The target is a DUF1508 domain-containing protein from Actinoplanes, or possibly one domain of it, with the sequence MAERIIGAMRTADGYWRVEVVKEGRGQWFRVWHGATVVHDRAGISTVQRILGDTFDTLQPVEIESGAA

The starting binder is an antibody Fv with the sequences VH: EVQLQQSGPELVKPGASVKISCKASGYDFTDYLLHWVKQSHGKSLEWVGYTNPYSGSTGYNQKFKSKATLTLDNSSRTAYMELRSLTSEDSAVYYCVRMSFLLFPPSKSYWGQGTTLTVSS VL: DIKMTQSPSSMYASLGERVTITCKASQGIYNWLSWFQQKPGKSPKTLIYRASNLLDGVPSRFSGSGSGQDYSLTISSLEYEDMGIYYCLQVNNFRATFGAGTKLELK

The predicted pose of the binder on its target:
């Protein structure tokens, strides 16, 4: 099944990027720092744990095709 | 199936406080924020605030910051909204809502059945 | 805080008419906008998420469009069951903002 990025967000400090990924009937998060995937197939509790206090600063951004 | 079951209607006097409950079932309680919404005159929808069951954090619409207190009991999967110093302007239907999270899943919002609050002398 | 300006506040329309309701956000919201329908005595019900995606079970006569700050809900051919109040909603930084609502009544 082909995955599709349906949304993207960054923390206000720019450190974290979080993508919303859809694959078939499932949806999950992919967490990036720079060009590195820090966590894939994450649920929301994992995103909250990784981002810590910056989680509340998430805001929508344009979807990046292959970019860091 | 996701369900949000709210406490029943309240008839209270001005100056009193009330605490409305919202019991969640059918999903992992810590995975989603719960929001509270006020509906006045059968139309006007105003966001009151949210609670995050994972972290315990809350956020408030500034308009309601002195009026409402949002709390959680994770062990019973229940969210609470306390409204204080009630006036007739607080008479409304109040909803708890698991909204579409900013991050997109699920696509659907789940609303409680509403709690009617009537503040009358 | 993002403000949502919804128009019109109410309207009368005939069966079979095309109906368009608009919401304008005070800043770009990247299509993170939902449309809701509320019938009398009921909780609101989601029709459209992420600006243009219909929920399963929503009739195809409903469509959503827009980008940036400007968004629309269209009913291509009004049916009797479509009467009610329609709202737009955006959520940013977990803070939600509703449009003021559009009451749709049969002419």
């Amino acid at each position: 099944m082909a995955e599709r990025i349906i949304g993207a967000m960054r923390t206000a400090d720019g450190y974290w990027r979080v993508e919303v990924v859809k694959e078939g009937r499932g949806q999950w998060f992919r967490v990036w720092h720079g060009a590195t995937v820090v966590h894939d197939r994450a649920g929301i509790s994992t995103v909250q744990r990784i981002l810590g206090d910056t989680f509340d600063t998430l805001q929508p951004v344009e979807i990046e095709s292959g970019a860091a | 199936e996701v369900q949000l079951q709210q406490s029943g209607p309240e008839l209270v006097k001005p100056g009193a406080s009330v605490k409305i409950s919202c019991k969640a079932s059918g999903y992992d309680f810590t995975d989603y924020l719960l929001h509270w919404v006020k509906q006045s005159h059968g139309k006007s929808l105003e966001w009151v605030g949210y609670t995050n069951p994972y972290s315990g954090s809350t956020g408030y619409n500034q308009k309601f910051k002195s009026k409402a207190t949002l709390t959680l009991d994770n062990s019973s999967r229940t969210a609470y909204m306390e409204l204080r110093s009630l006036t007739s302007e607080d008479s409304a239907v109040y909803y708890c809502v698991r909204m579409s999270f900013l991050l997109f899943p699920p696509s659907k919002s789940y609303w409680g059945q509403g709690t009617t609050l009537t503040v009358s002398s | 805080d993002i403000k949502m300006t919804q128009s019109p506040s109410s309207m009368y329309a005939s069966l079979g008419e095309r109906v368009t309701i608009t919401c304008k956000a005070s800043q770009g919201i990247y299509n993170w906008l939902s449309w809701f329908q509320q019938k009398p005595g009921k909780s609101p019900k989601t029709l459209i998420y992420r600006a243009s995606n219909l929920l399963d079970g929503v009739p195809s006569r409903f469509s959503g469009s827009g980008s940036g700050q400007d968004y629309s809900l269209t009913i291509s051919s009004l049916e009797y069951e479509d009467m009610g109040i329609y709202y737009c909603l955006q959520v940013n930084n977990f803070r939600a903002t509703f449009g003021a609502g559009t009451k749709l009544e049969l002419k």

The site spans strand residues of the target, including Met9, Val20 and Pro60, and helical residues, including Ile44, Gln48, Phe55 and Asp56. At the outset, CDR-H3 lies against Met9, Ile44 and Phe55, CDR-H2 meets Gln48, and the VL loops cover Pro60 and Asp56. Numbering is sequential along each chain; binder residues are marked VH or VL, and unmarked residues are the target's. No binding measurements enter this account, and every structure and effect is a prediction. Each variant is compared with the best design so far, called the reference.

The first variant combines VH serine 57 to lysine, VH leucine 102 to phenylalanine and VH leucine 103 to proline, and is predicted to be the stronger binder. VH Ser57 only grazes Asp56, whereas the longer, positively charged lysine forms a salt bridge with Asp53 and a hydrogen bond to its backbone. VH Phe102 keeps the leucine's contact with Met9 but not with Pro60, and VH Pro103 gives up Met9 and just reaches Val20. The charge pairing is a plausible source of the gain, although this variant cannot apportion credit. All three mutations are carried forward.

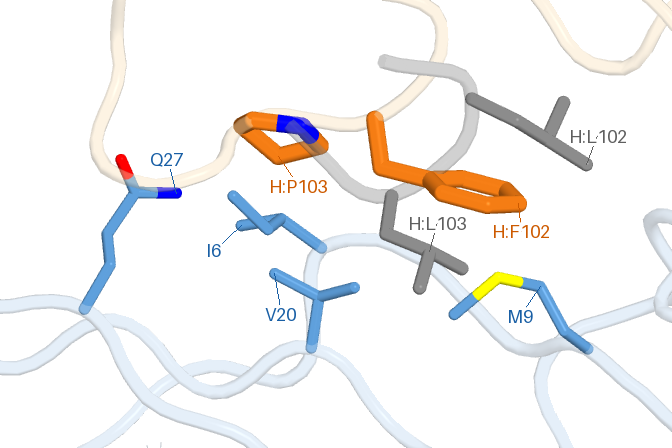
VH leucine 102 to phenylalanine and leucine 103 to proline, with the old binder laid onto the new pose, old side chains in gray, new ones in orange, and target Ile6, Met9, Val20 and Gln27 in blue. Dashes in these pictures mark polar contacts in a single prediction; the text goes by what most predictions agree on, which may be fewer bonds.

Where VH proline 105 to glycine is made in CDR-H3, predicted affinity climbs sharply. The proline skims Gln27, while the glycine forms a hydrogen bond to it through its backbone. The pose also shifts, bringing VH Phe102 onto Ile44 and Phe55 and VH Phe101 onto Gln48, although some other contacts lapse. Proline restricts the backbone, so its removal probably lets the loop seat its aromatic rings better. This variant becomes the reference.

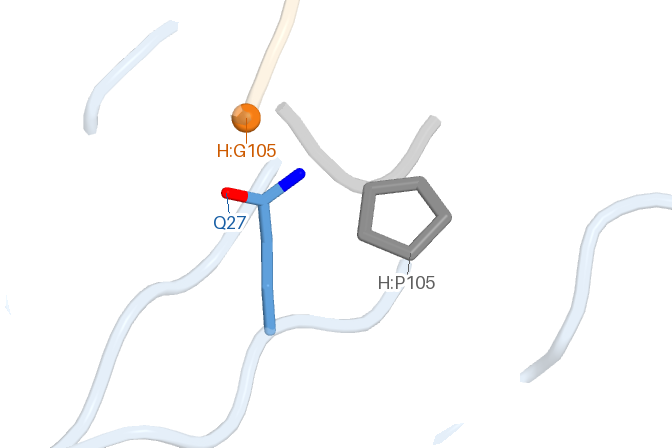
VH proline 105 to glycine beside Gln27, with the old binder laid onto the new pose.

With VH phenylalanine 102 to tyrosine, VL tyrosine 30 to proline and VL asparagine 93 to histidine, the binder is expected to hold the target far less firmly. VH Phe102 occupies a hydrophobic patch formed by Met9, Phe29, Ile44, Phe55 and Leu58. The tyrosine loses Ile44 and Phe55, perhaps because its hydroxyl is poorly accommodated there. VL Pro30 still rests on Pro60, and VL His93 trades a hydrogen bond to the Leu58 backbone for one to Gln59. Any of these may contribute, and none is kept.

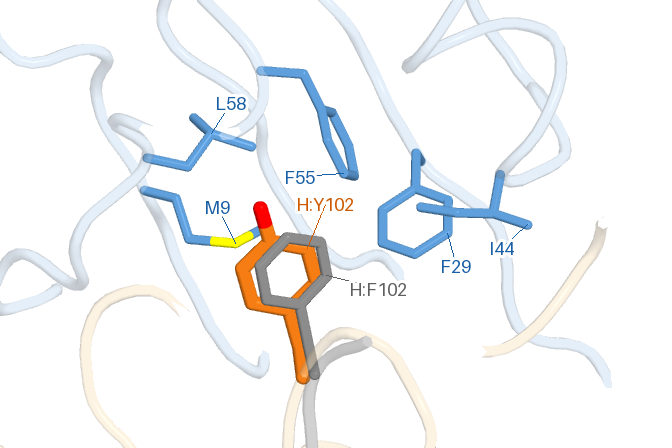
VH phenylalanine 102 to tyrosine among Met9, Phe29, Ile44, Phe55 and Leu58.

With VH lysine 57 to serine, VH phenylalanine 102 to asparagine and VH glycine 105 to glutamine, the modelled complex seems much more loosely bound. In the reference, VH Lys57 pairs with both Asp53 and Asp56, and serine offers only a hydrogen bond to Asp56. The small, polar VH Asn102 retains just Met9 from the hydrophobic patch, and VH Gln105 lacks the backbone bond to Gln27. Charge pairing and nonpolar packing are lost together, so their costs cannot be separated.

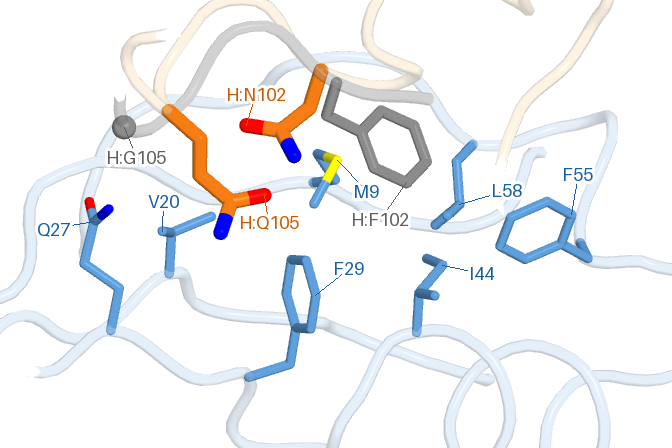
VH phenylalanine 102 to asparagine and glycine 105 to glutamine, with target residues including Met9, Gln27, Ile44 and Phe55.

A variant pairing VH lysine 57 to serine with VH phenylalanine 101 to leucine is predicted to be much the weaker binder. The salt bridges disappear, and VH Leu101 finds no stable partner where the phenylalanine lay against Ile44, Gln48 and Phe55. The pose moves, drawing VH Phe104 off Gly7 and Val20. Leucine may be too small to span this helical surface, but the serine confounds that reading.

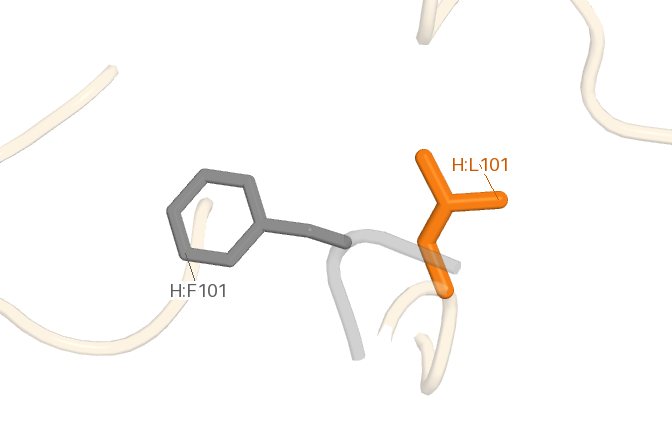
VH phenylalanine 101 to leucine, with the old binder laid onto the new pose and no target residue near enough to draw.

Where VH lysine 57 to serine is made alone, computed affinity falls steeply. A hydrogen bond to Asp56 replaces the salt bridges to Asp53 and Asp56. The pose shifts too, and VH Phe102 leaves Ile44 and Phe55. The lysine therefore appears both to complement the acidic pair and to hold the binder where CDR-H3 packs well. Its removal could by itself explain the two preceding results.

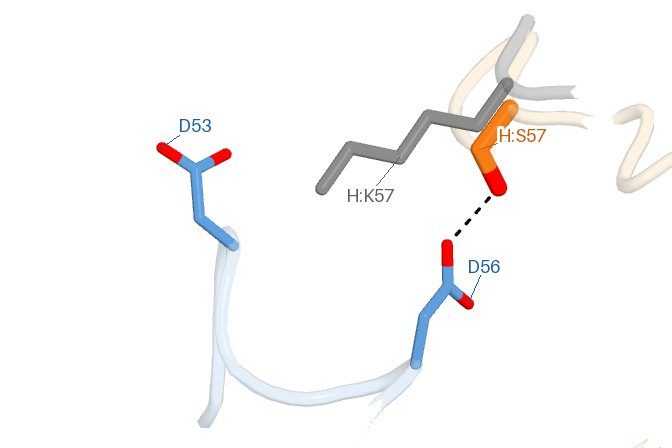
VH lysine 57 to serine beside Asp53 and Asp56.

With VH phenylalanine 102 to leucine and VL tyrosine 30 to histidine, the binder's predicted hold on the target is far less firm. VH Leu102 touches only Met9 of the hydrophobic patch, and the neighbouring VH Phe101 and VH Phe104 also lose contacts. VL His30 keeps the tyrosine's contact with Pro60, adds Val61 and forms a hydrogen bond to Glu62. The lost packing is the likelier cause, and the reference stands.

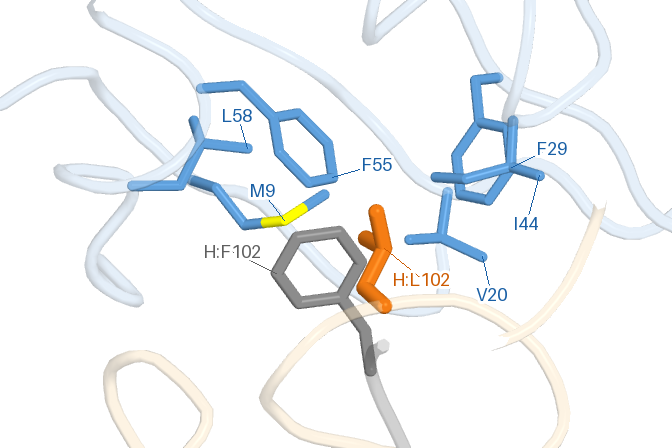
VH phenylalanine 102 to leucine, with Met9, Val20, Phe29, Ile44, Phe55 and Leu58.

With VH proline 106 to glutamine, the complex seems more loosely bound in the model. The proline has no lasting contact with the target and the glutamine merely brushes Gln27, so the contacts do not explain the result. This proline may help to shape CDR-H3, and it is retained.

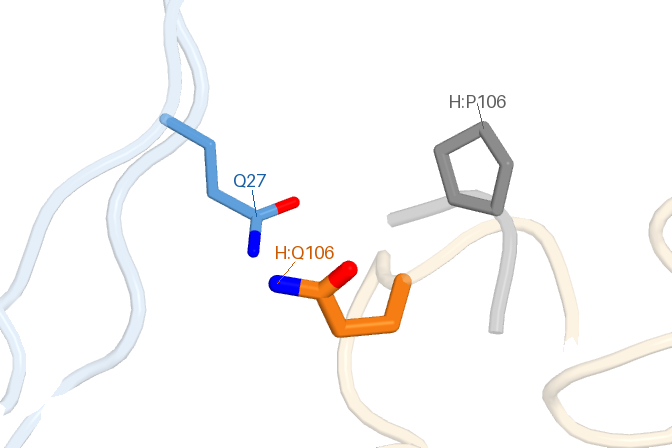
VH proline 106 to glutamine near Gln27.

The variant carrying VH glycine 105 to glutamate and VL tyrosine 30 to histidine is predicted to bind more strongly than the reference. VH Glu105 gives up the backbone bond and only skirts Gln27, VL His30 sits on Pro60 as the tyrosine did, and VL Asn93 gains a hydrogen bond to Gln59. These modest changes do not clearly account for the gain or assign it to either mutation. They do suggest that the earlier benefit at VH position 105 owes more to removing proline than to glycine's hydrogen bond. Both mutations enter the reference.

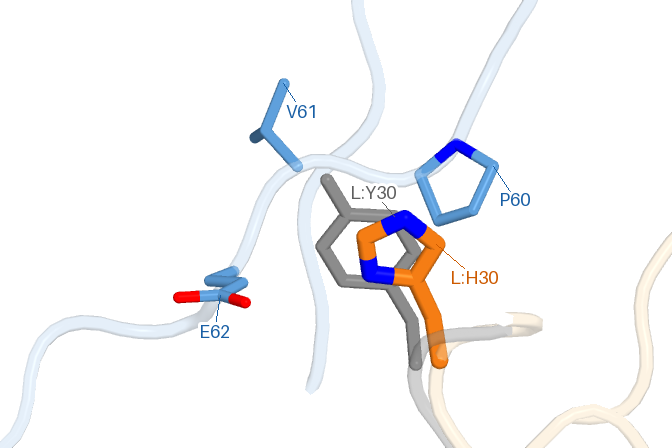
VL tyrosine 30 to histidine beside Pro60, Val61 and Glu62.

Where VH phenylalanine 101 to tyrosine, VH phenylalanine 102 to tryptophan and VL asparagine 93 to glutamine are made, expected affinity drops markedly. VH Tyr101 loses its footing on Ile44, Gln48 and Phe55, and VH Trp102 lies on Met9 and Val20, away from Ile44, Phe55 and Leu58. VL Gln93 still bonds to Leu58 and Gln59, but not to the Asp56 backbone. In the altered pose, VH Lys57 also parts from Asp56. The larger rings may fit poorly, though neither is tested alone.

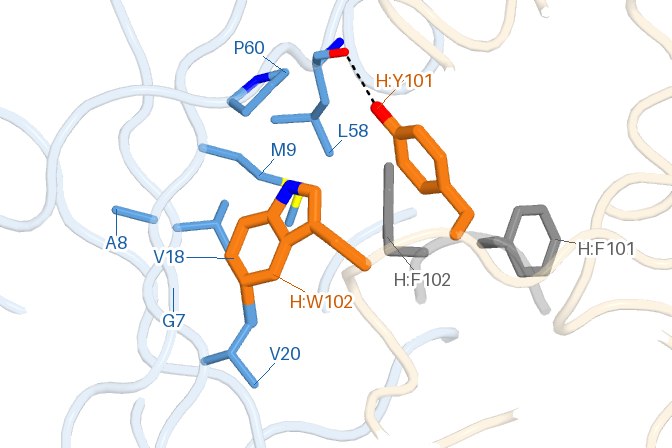
VH phenylalanine 101 to tyrosine and phenylalanine 102 to tryptophan, with target residues including Met9, Val20, Leu58 and Pro60.

With VH tyrosine 50 to glycine, VH asparagine 52 to serine and VL asparagine 93 to glycine, the binder is modelled as holding the target much less firmly. All three positions fall out of contact. VH Tyr50 only grazed Asp56, but VH Asn52 formed a hydrogen bond to Gln48, and VL Asn93 bonded to Gln59 and the backbone of Asp56 and Leu58. The salt bridge from VH Lys57 to Asp53 also goes. New hydrogen bonds elsewhere in CDR-H2 apparently cannot compensate.

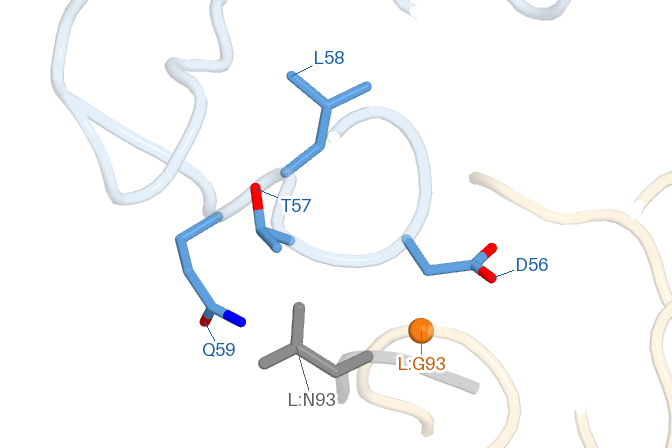
VL asparagine 93 to glycine beside Asp56, Thr57, Leu58 and Gln59.

With VH aspartate 31 to lysine, VL isoleucine 29 to serine and VL asparagine 92 to histidine, the predicted complex seems far looser. The contacts offer little explanation: VH Lys31 rests on Ile44 as the aspartate did, VL position 29 remains clear of the target, and VL His92 stays marginal, near Gln59 and Pro60. The charge reversal, or a loss of internal support for CDR-L1, could be responsible.

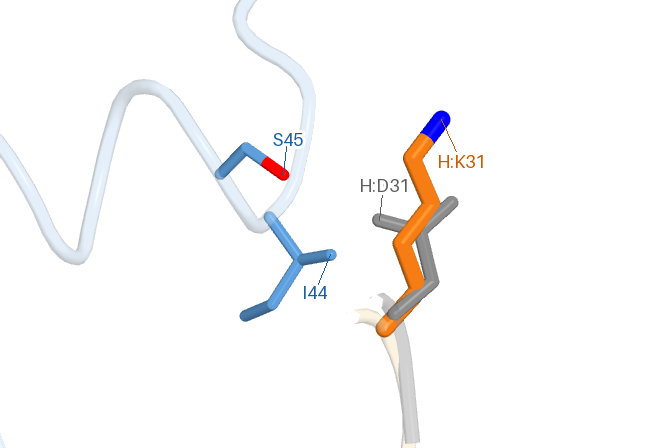
VH aspartate 31 to lysine beside Ile44 and Ser45.

A variant with VH lysine 57 to serine, VH phenylalanine 102 to threonine and VL histidine 30 to serine is predicted to be a far weaker binder. Its placement on the target is too uncertain for new contacts to be described. It removes the side chains that pair with Asp53 and Asp56, cover the hydrophobic patch and rest on Pro60, which plausibly leaves too little to fix an orientation.

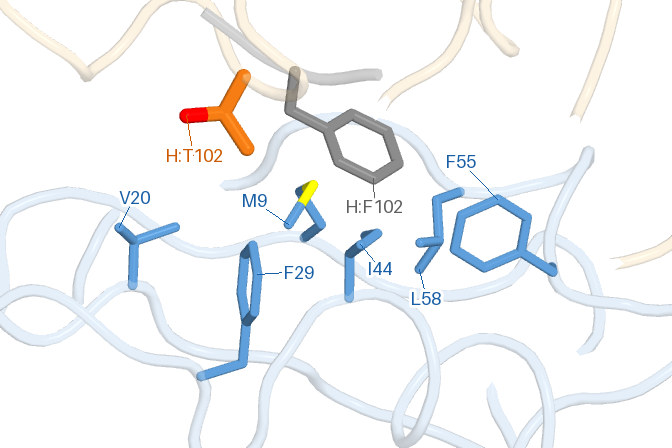
VH phenylalanine 102 to threonine in an uncertain pose, with target residues including Met9, Ile44, Phe55 and Leu58.

Where VH lysine 57 to asparagine and VL phenylalanine 94 to tyrosine are made, modelled affinity declines sharply. VL Tyr94 preserves the packing on Phe55 and Asp56 and adds a hydrogen bond to the Phe55 backbone, although VL Asn93 loses its bonds to Asp56 and Gln59. VH Asn57 replaces the salt bridges with a hydrogen bond to Asp56. As with serine, a neutral polar group seems a poor substitute for the charge, and the tyrosine's own effect remains unresolved.

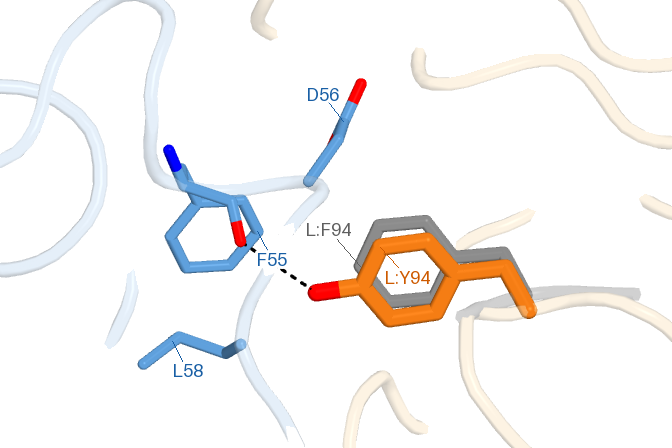
VL phenylalanine 94 to tyrosine beside Phe55, Asp56 and Leu58.

With VH aspartate 31 to glycine and VH phenylalanine 104 to valine, the binder is expected to grip the target much less firmly. VH Phe104 spreads over the strand residues Ile6, Gly7, Met9 and Val20, of which valine reaches only Val20. VH Gly31 all but loses Ile44. Since Gly7 has no side chain, it probably leaves room for a flat ring that valine cannot fill, though both mutations may matter.

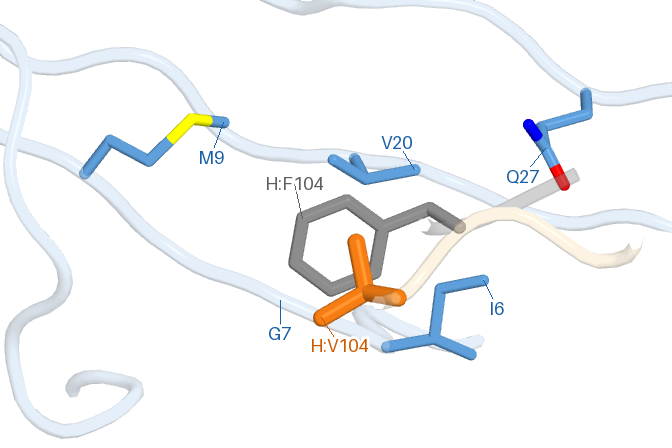
VH phenylalanine 104 to valine, with Ile6, Gly7, Met9, Val20 and Gln27.

With VH tyrosine 54 to lysine, VH phenylalanine 104 to leucine and VL asparagine 93 to phenylalanine, the computed complex seems much less tightly bound. VH Lys54 keeps Ser45 but loses Gln48, and VH Leu104 leaves the strands. The pose changes, and VL Phe93 exchanges the asparagine's hydrogen bonds for the hydrophobic patch that VH Phe102 occupies in the reference. This extensive new packing appears not to repay the losses, which include the salt bridge to Asp56.

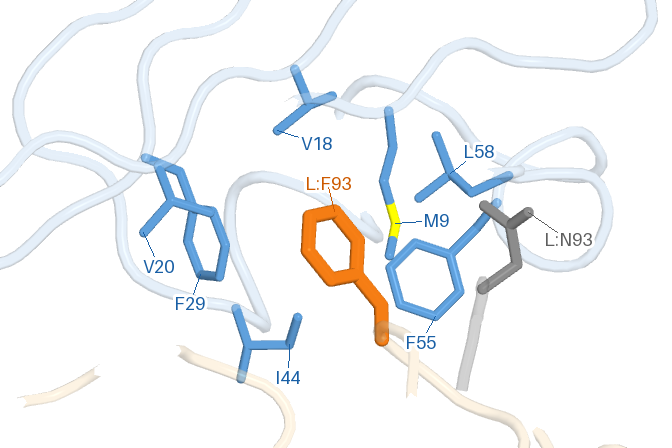
VL asparagine 93 to phenylalanine, with the old binder laid onto the new pose and target residues including Met9, Phe29, Ile44 and Phe55.

The variant with VH phenylalanine 102 to leucine alone is predicted to be much the weaker binder. Leucine touches Met9 and Phe29 but loses Ile44, Phe55 and Leu58. Hydrophobicity alone thus seems insufficient, and the patch appears to need the breadth of the phenyl ring. This also supports assigning the earlier loss to the leucine when it accompanied VL His30.

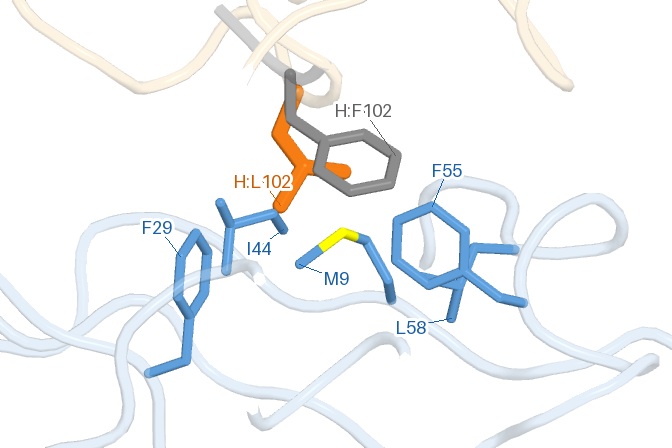
VH phenylalanine 102 to leucine among Met9, Phe29, Ile44, Phe55 and Leu58.

The best design overall is the reference established by VH glycine 105 to glutamate and VL tyrosine 30 to histidine. It differs from the start by VH Lys57, VH Phe102, VH Pro103, VH Glu105 and VL His30, and is predicted to bind far more strongly, with a confidently modelled interface. Its sequences are VH: EVQLQQSGPELVKPGASVKISCKASGYDFTDYLLHWVKQSHGKSLEWVGYTNPYSGKTGYNQKFKSKATLTLDNSSRTAYMELRSLTSEDSAVYYCVRMSFFPFEPSKSYWGQGTTLTVSS VL: DIKMTQSPSSMYASLGERVTITCKASQGIHNWLSWFQQKPGKSPKTLIYRASNLLDGVPSRFSGSGSGQDYSLTISSLEYEDMGIYYCLQVNNFRATFGAGTKLELK

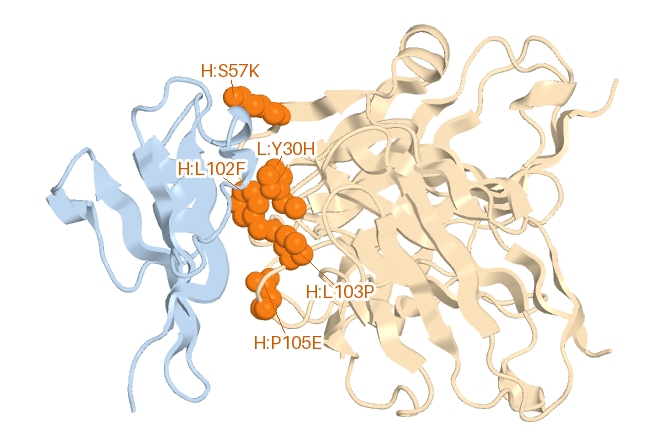
The final complex, with the target in pale blue, the binder in pale orange and side chains that differ from the start as orange spheres.

On this target, the predictions most clearly favor a positive charge at VH position 57, where lysine meets Asp53 and Asp56, and phenylalanine at VH position 102, against Met9, Ile44, Phe55 and Leu58. They also favor a residue other than proline at VH position 105, such as glycine or glutamate, with proline retained at VH position 106. Less directly, since the evidence comes from combined mutations, they support phenylalanine at VH position 101 for the helical face and at VH position 104 for the strands, along with hydrogen-bonding asparagines at VH position 52 and VL position 93. Rings at VH position 54 and VL positions 30, 32 and 94 complete the modelled interface. The predictions argue against neutralizing the lysine, against shrinking, enlarging or adding polarity to the CDR-H3 phenylalanines, and against gaining peripheral contacts at the expense of these central ones.